User: What surface does this antibody Fv cover on its target, a bacterial FHA domain-containing protein?

Target: MWTLVVRKSPSLRAGAAFSFSTGAHALAGRAPETDIHLDDTFVSSKHALFEATPAGLQVEDLRSTNGTQVNGADISGARVLLPGDRVEIGDTVFEVEVR

Starting Fv: VH: EVKLHQSGAELVNPGASVKISCKAPGYTFLDYSFEWVKQRPGHGLEWIGEIYPINGGTNYNEKFKDKATFTADTSSNTAYMQLSSLTSDDSAVYYCAKPYAAYWGQGTTVTVSS VL: DIELTQSPSSMYASLGERVTITCKASQDVSILFNWFQQKPGKSPKTLIYHLDMLMDGVPSRFSGSGSGQDYSLIISSLEFEDMGIYYCLQLYNLPWTFGGGTKLELK

The predicted pose of the binder on its target:
């Protein structure tokens, strides 16, 4: 089961986890209706979309103001993630695990 | 802009098979999925399924799982859909699309003769 | 399967008119909702993806919105080139499903 583990965040506790069954989606952003709510002024209202696909866990940047980084590099559109990858959204850092 | 180029029109006999191709630019071929869609007058649009070329993972609409088979060839940046045991109900325009149905191919008309 | 009920099925509108096309989903589909246009004999052209994100090259008179089960495509001021058939599409659950289409014709 694909899992995002918070390593650092101004609003989420370190070690908080978000797990994905096959086909699950999670919208990350500053807006209160998002699935992964990030209370962070550097995060767009609808910032990034996570999806558990047949290819693996995928993150898509939704044309965010400050971008989405995977392992320190900005992504263009979407990226398939690997275990151990780090995803940065604003000041929040997630690490990808398979549990 | 992602440009998808599909193979040309097909006129085929009942009971035969057909293989439709969809070529993407190499820089985006492994990104996301290829989606396949059927369009017939009076039946609207129907999602057939998808393939993720990076690992060959697929999802099929249950309605089409015994009709359609998806493959992908990284060396040619081309996705394929094979339709088997053709009947008149398979006469349609078939589209590929990528990603999240943001970009569409030009369509491939399949006509199953009577 | 998630059903999309699109309305109206056809309509006439005048140049410069504000046009609203609606799509009701059988459940909330979040932002995983697209609108596309298809002209006779042509392939589909996506206008809006992920609820309200305008595709590059699509005029700013097009916009998408929605909440809960109710989704709308809005053309703020109709142009002649906007004639065609408009479809909604949900990408939230497999299988993907489409609205029945709205044929937009010049009055």
């Amino acid at each position: 089961m694909w899992t995002l583990v918070v390593r650092k965040s101004p609003s989420l506790r370190a070690g908080a986890a978000f797990s994905f069954s096959t086909g699950a989606h999670a919208l990350a952003g500053r807006a209160p209706e998002t699935d992964i709510h990030l209370d962070d002024t550097f995060v767009s209202s609808k910032h990034a979309l996570f999806e558990a696909t047949p290819a693996g866990l995928q993150v898509e940047d939704l044309r965010s103001t400050n971008g989405t980084q995977v392992n320190g590099a900005d992504i263009s559109g979407a990226r398939v993630l690997l275990p151990g990858d780090r995803v940065e959204i604003g000041d929040t850092v997630f690490e990808v695990e398979v549990r | 802009e992602v440009k998808l180029h599909q193979s040309g029109a097909e006129l085929v006999n009942p009971g035969a098979s057909v293989k439709i191709s969809c070529k993407a630019p190499g820089y985006t071929f492994l990104d996301y999925s290829f989606e396949w869609v059927k369009q017939r007058p009076g039946h609207g649009l129907e999602w057939i399924g998808e393939i993720y070329p990076i690992n060959g993972g697929t999802n099929y609409n249950e309605k089409f799982k015994d009709k359609a088979t998806f493959t992908a060839d990284t060396s040619s940046n081309t996705a394929y859909m094979q339709l088997s045991s053709l009947t008149s109900d398979d006469s349609a325009v078939y589209y590929c699309a990528k990603p999240y149905a943001a970009y569409w191919g030009q369509g491939t008309t399949v006509t199953v003769s009577s | 399967d998630i059903e999309l009920t699109q309305s109206p099925s056809s309509m006439y509108a005048s140049l410069g008119e504000r046009v609203t096309i609606t799509c009701k989903a059988s459940q909330d589909v979040s932002i995983l909702f697209n609108w596309f246009q298809q002209k006779p004999g042509k392939s589909p052209k996506t206008l809006i993806y992920h609820l309200d994100m305008l595709m590059d090259g699509v005029p700013s008179r097009f916009s998408g919105s929605g909440s809960g089960q109710d989704y709308s495509l809005i053309i703020s001021s109709l142009e002649f080139e906007d004639m065609g058939i408009y479809y909604c599409l949900q990408l939230y659950n497999l299988p993907w499903t489409f609205g029945g289409g709205t044929k937009l014709e010049l009055k």

Advisor: It covers a face of strands carrying H25, L27, E51, Q58, E60 and A78, plus loops bearing K46, T53 to A55, and R63. Target residues have no prefix, while H: and L: mark the heavy and light chains, each numbered sequentially. All structures and outcomes here come from computation, not measurement. Each variant builds on the baseline, the best design so far.

User: What do H:I54W and L:L51E do?

Advisor: H:I54 only grazes A55, as L:L51 does K46. The variant comes out far behind in the prediction, with no reliable pose. Tryptophan's bulk or the added charge could be responsible.

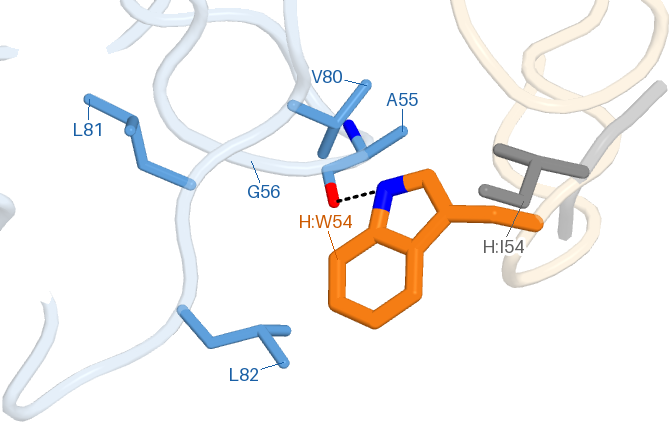
H:I54W near A55 and V80, with the old side chain gray, the new one orange and target residues blue. These views use one predicted model apiece and draw its polar contacts as dashes; the text goes by what most predictions agree on, which may be fewer bonds.

User: And H:Y52N with L:I31L?

Advisor: H:Y52 lies against T53, P54 and A55, and L:I31 against L27. The pair is predicted to weaken binding greatly. No dependable pose emerges, perhaps because small, polar asparagine cannot cover the loop as a ring does.

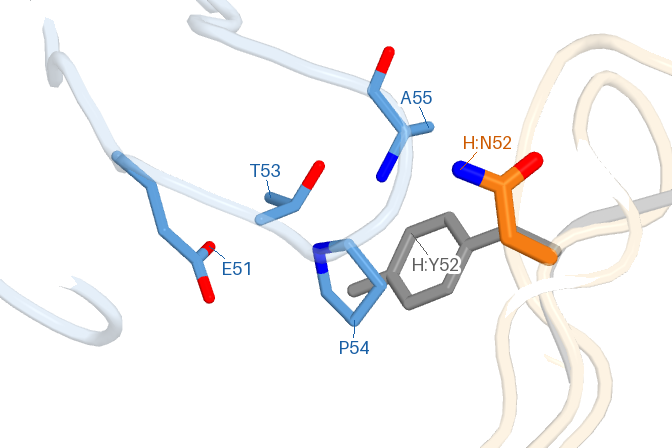
H:Y52N overlaid on the baseline pose beside T53, P54 and A55.

User: What about H:Y52F and L:Y92F?

Advisor: H:Y52 covers that loop, while L:Y92 rests on H25 and hydrogen-bonds to it through its own backbone. This variant ranks lower. Both phenylalanines keep those contacts, and L:Y49 shifts from R63 to E60, so the contacts offer no clear explanation.

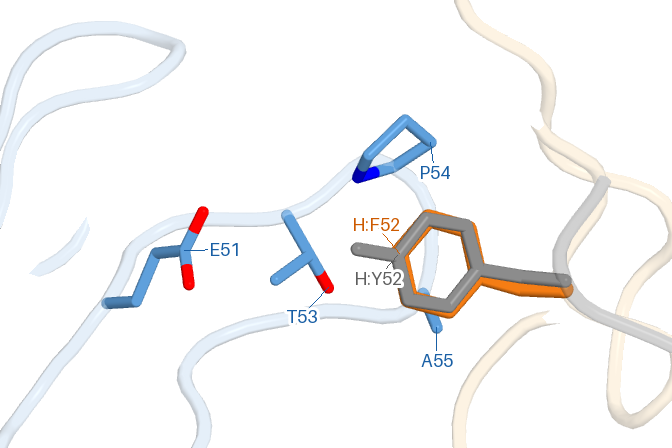
H:Y52F beside T53, P54 and A55.

User: How about H:Y100L, L:L51N and L:D52S?

Advisor: H:Y100 hydrogen-bonds to E51 and Q58 and touches E60. L:L51 grazes K46, with which L:D52 forms a salt bridge. The predicted effect is strongly negative, leaving no trustworthy pose. Removing two sets of polar contacts at once may be too costly.

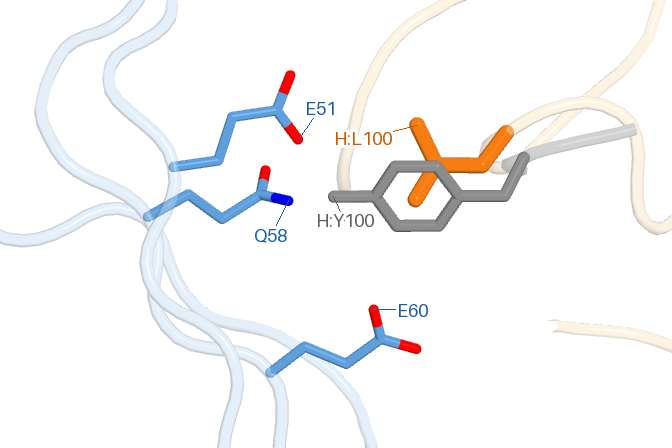
H:Y100L near E51, Q58 and E60.

User: And L:L51I with L:D52Q?

Advisor: Both original residues sit by K46, the aspartate pairing with its charge. This variant ranks far lower. Neither replacement keeps a steady contact, and H:Y100 and L:H50 lose E60. The salt bridge may help position the surrounding interface, although isoleucine could also disturb the loop.

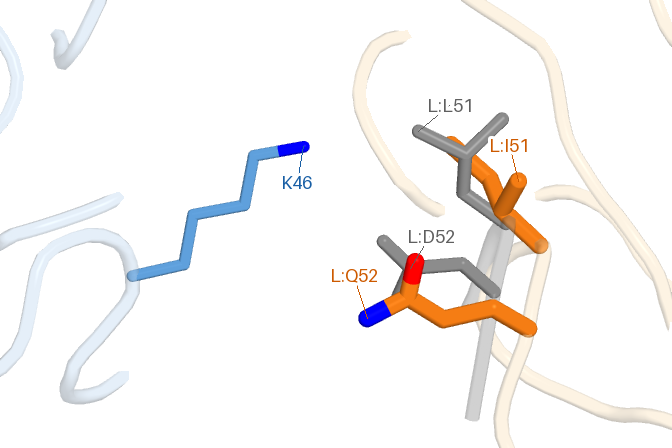
L:L51I and L:D52Q near K46.

User: What happens with L:H50A and L:M53V?

Advisor: L:H50 hydrogen-bonds to E60, and L:M53 leans on L62 and R63. The variant is expected to be a much weaker binder. Its placement is uncertain, possibly because both shorter side chains fall short of their partners.

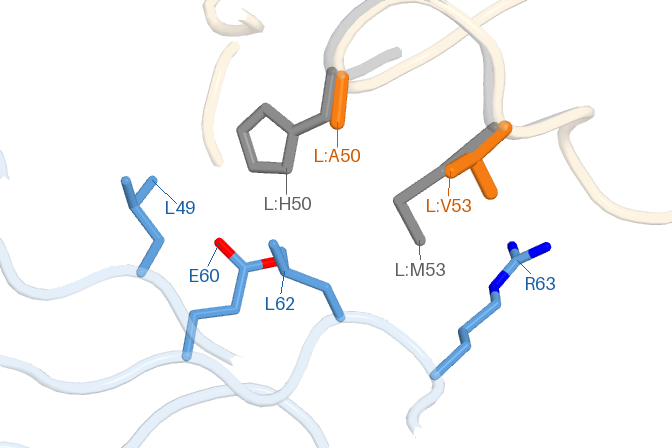
L:H50A and L:M53V overlaid on the baseline pose near E60, L62 and R63.

User: And H:Y52M with H:Y100L?

Advisor: The first tyrosine covers T53 to A55, and the second meets E51, Q58 and E60. The pair falls far behind in the prediction, without a convincing pose. Aliphatic side chains may substitute poorly for flat rings here, though neither change is isolated.

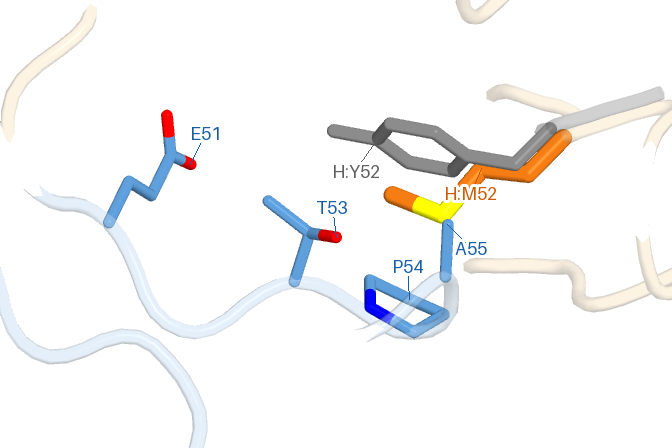
H:Y52M overlaid on the baseline pose beside T53, P54 and A55.

User: What do H:Y32F and H:G57A do?

Advisor: H:Y32 touches Q58 and A78, hydrogen-bonding to the latter's backbone, while H:G57 brushes P54. The ranking is essentially unchanged, so neither change is kept. Phenylalanine retains the packing without the bond, and alanine settles against P54. A small loss and gain may cancel.

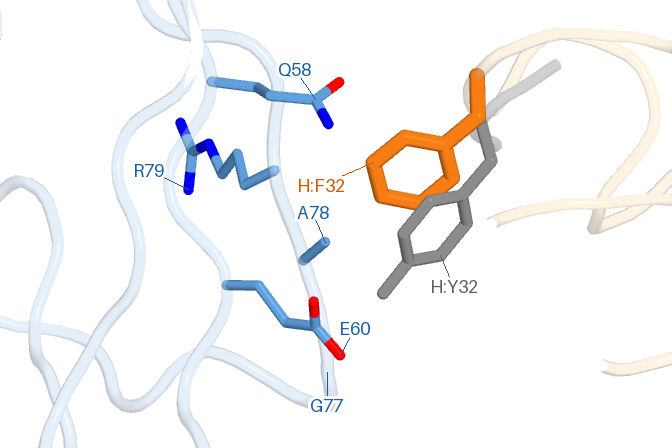
H:Y32F near Q58, E60 and A78.

User: How about L:L91K and L:P95V?

Advisor: L:L91 scarcely reaches H25, and L:P95 has no steady contact. This variant comes out ahead in the prediction and becomes the baseline. L:K91 forms a salt bridge with E51, while L:V95 stays off the target. H:Y32 gains E60 and H:I54 gains V80, though some H25 contacts go. The charge pair is the likeliest cause, but replacing proline could also reshape the loop.

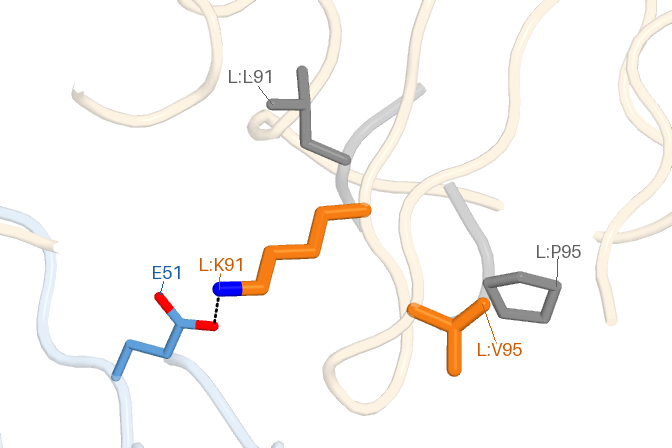
L:L91K and L:P95V, shown with E51.

User: What about H:I54V, H:N55Q and L:L94K?

Advisor: H:I54 touches V80, H:N55 hydrogen-bonds to the A55 backbone, and L:L94 lies on G23 and P54. Together the changes are predicted to weaken binding sharply. Valine and glutamine merely skim A55, lysine trades P54 for T22, and H:Y32 loses E60. The fit around the target's loop probably loosens.

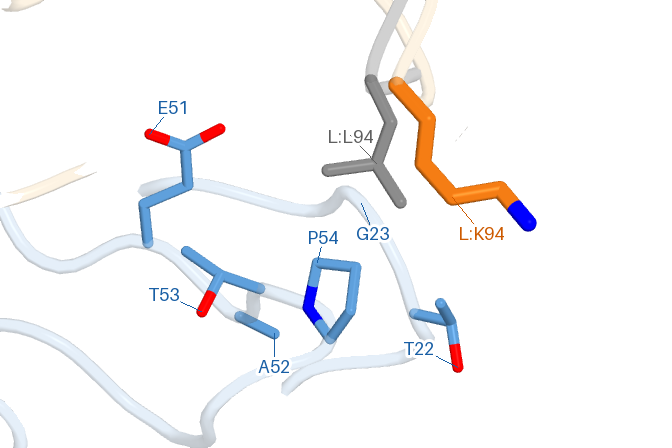
L:L94K near T22, G23 and P54.

User: And L:H50N, L:D52G and L:N93R?

Advisor: L:H50 bonds to and rests against E60, L:D52 pairs with K46, and L:N93 brushes T22 and G23. The predicted effect is negative. Asparagine keeps the E60 hydrogen bond without the packing, glycine loses K46, and arginine only skims the surface. The missing salt bridge is again a plausible cause.

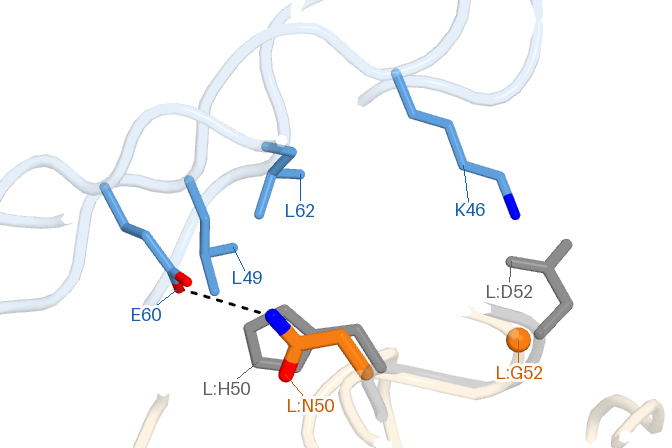
L:H50N and L:D52G near K46 and E60.

User: What happens with H:Y100F and L:N93A?

Advisor: H:Y100 now hydrogen-bonds to E51 and touches E60, while L:N93 grazes T22 and G23. The variant ranks about level, and the baseline stands. Phenylalanine makes no steady contact, and alanine hardly reaches G23. The hydroxyl seems dispensable here, perhaps because L:K91 already engages E51.

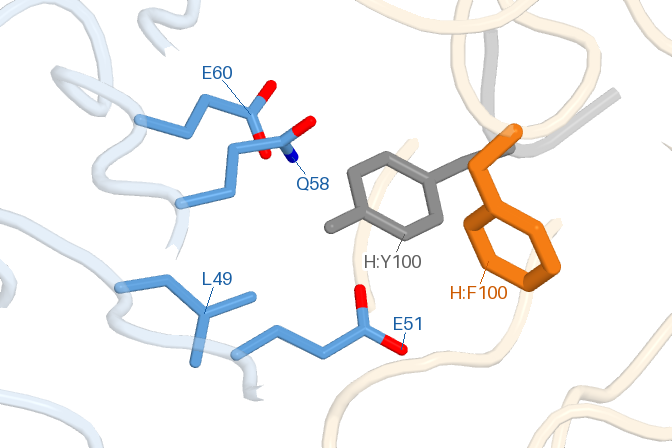
H:Y100F near E51, Q58 and E60.

User: How about H:G57A, L:M55L and L:K91Y?

Advisor: H:G57 brushes P54, L:M55 has no steady contact, and L:K91 pairs with E51. The variant is expected to be a stronger binder, and all three changes carry forward. Alanine fits against P54 and A55, leucine grazes R63, and tyrosine only skims E51. L:L32 and L:Y92 also gain packing against H25. The added packing may outweigh the lost salt bridge, but alanine cannot take sole credit, especially given its earlier neutral pairing.

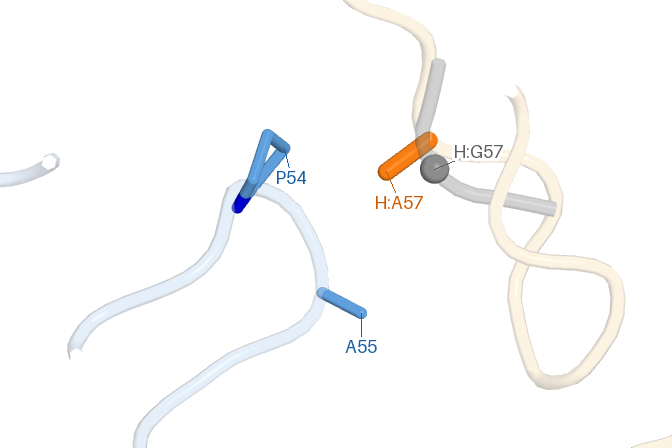
H:G57A beside P54 and A55.

User: And H:P99N with L:Y91K?

Advisor: H:P99 makes no steady contact, and L:Y91 scarcely meets E51. This pair is predicted to strengthen binding and becomes the baseline. Lysine restores the E51 salt bridge, L:Y49 moves from R63 to E60, and L:H50 gains L49. The charge pair probably adds to the packing already gained, although H:N99, still off the target, could help indirectly.

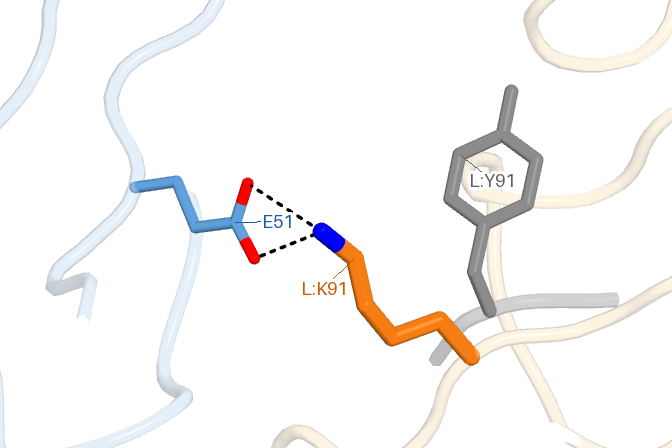
L:Y91K beside E51.

User: What do H:N59K, L:L54G and L:L55I do?

Advisor: H:N59 rests on P54, L:L54 hydrogen-bonds to R63 through its own backbone, and L:L55 grazes R63. The predicted effect is roughly neutral, and the baseline stays. Lysine only brushes P54 and isoleucine loses contact, but glycine keeps the bond. That bond needs no side chain, which may explain the tolerance.

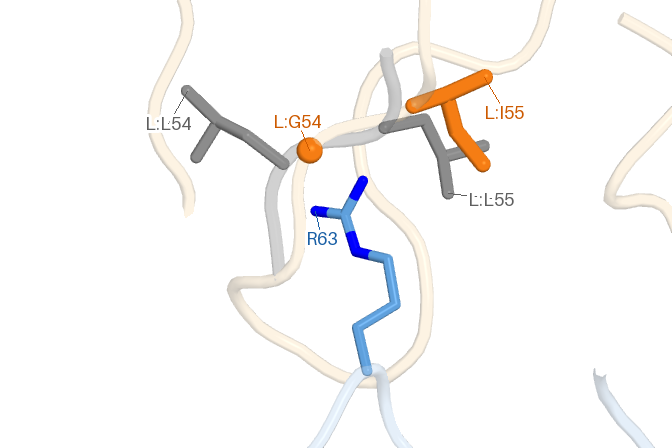
L:L54G and L:L55I near R63.

User: What about H:Y32W, H:Y52L and L:D52Y?

Advisor: H:Y32 spans Q58, E60 and A78, H:Y52 covers T53 to A55, and L:D52 pairs with K46. The variant ranks far lower. Tryptophan keeps only A78, leucine shifts to A55 and V80, and tyrosine touches K46 without a complementary charge. H:N55, H:A57 and H:N59 also lose packing, suggesting a poorer fit across the loop.

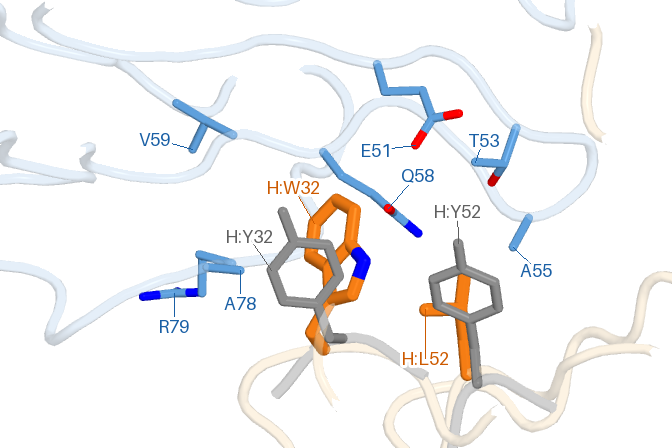
H:Y52L and H:Y32W near T53, A55, Q58 and A78.

User: And H:Y32L with H:A57L?

Advisor: H:Y32 lies across Q58, E60 and A78, and H:A57 against P54 and A55. The prediction puts this variant far behind. H:L32 loses E60, H:L57 loses A55, and H:N59 comes off P54. Leucine may lack the ring's reach at the first site, crowd the second, or both.

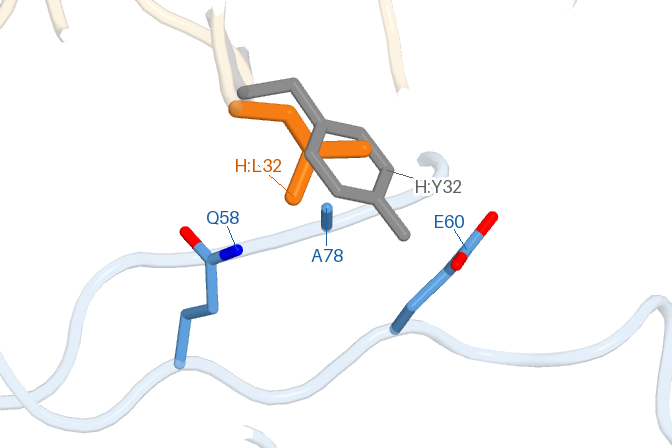
H:Y32L near Q58, E60 and A78.

User: Which design is best overall?

Advisor: The baseline carrying H:G57A, H:P99N, L:M55L, L:L91K and L:P95V ranks far above the start, with a confidently predicted interface.

Its sequence: VH: EVKLHQSGAELVNPGASVKISCKAPGYTFLDYSFEWVKQRPGHGLEWIGEIYPINGATNYNEKFKDKATFTADTSSNTAYMQLSSLTSDDSAVYYCAKNYAAYWGQGTTVTVSS VL: DIELTQSPSSMYASLGERVTITCKASQDVSILFNWFQQKPGKSPKTLIYHLDMLLDGVPSRFSGSGSGQDYSLIISSLEFEDMGIYYCLQKYNLVWTFGGGTKLELK

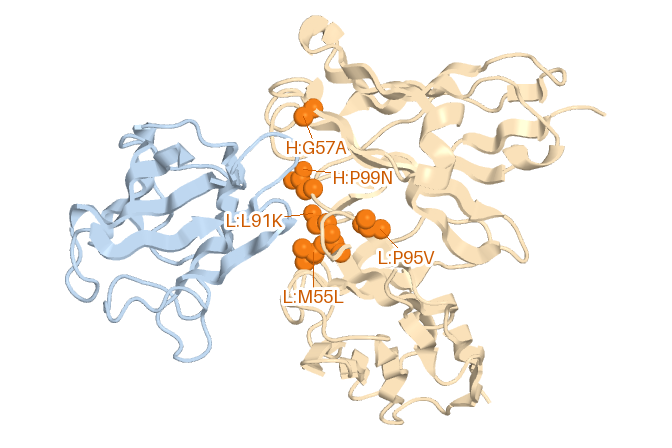
The final complex, with the target pale blue, the binder pale orange and side chains that differ from the start as orange spheres.

User: So what does this target want from a binder?

Advisor: The predictions favor complementary charges, with L:D52 facing K46 and L:K91 facing E51. In the best design L:D56 also pairs with R63, while L:Y49 and L:H50 hydrogen-bond to E60.

Around T53 to A55, they favor a close fit from tyrosine at H:52 and a small alanine at H:57, supported by H:N55 and L:L94, with H:I54 on nearby V80. At H:32, a tyrosine-sized ring appears to suit Q58 and A78. The H:Y100 hydroxyl and the L:L54 side chain seem dispensable in designs carrying L:K91.

They disfavor variants that remove the L:D52 charge, replace H:Y52, put leucine at H:32, H:57 or H:100, or shorten L:H50 and L:M53 together. Because every variant combines changes, these preferences for single positions remain inferences.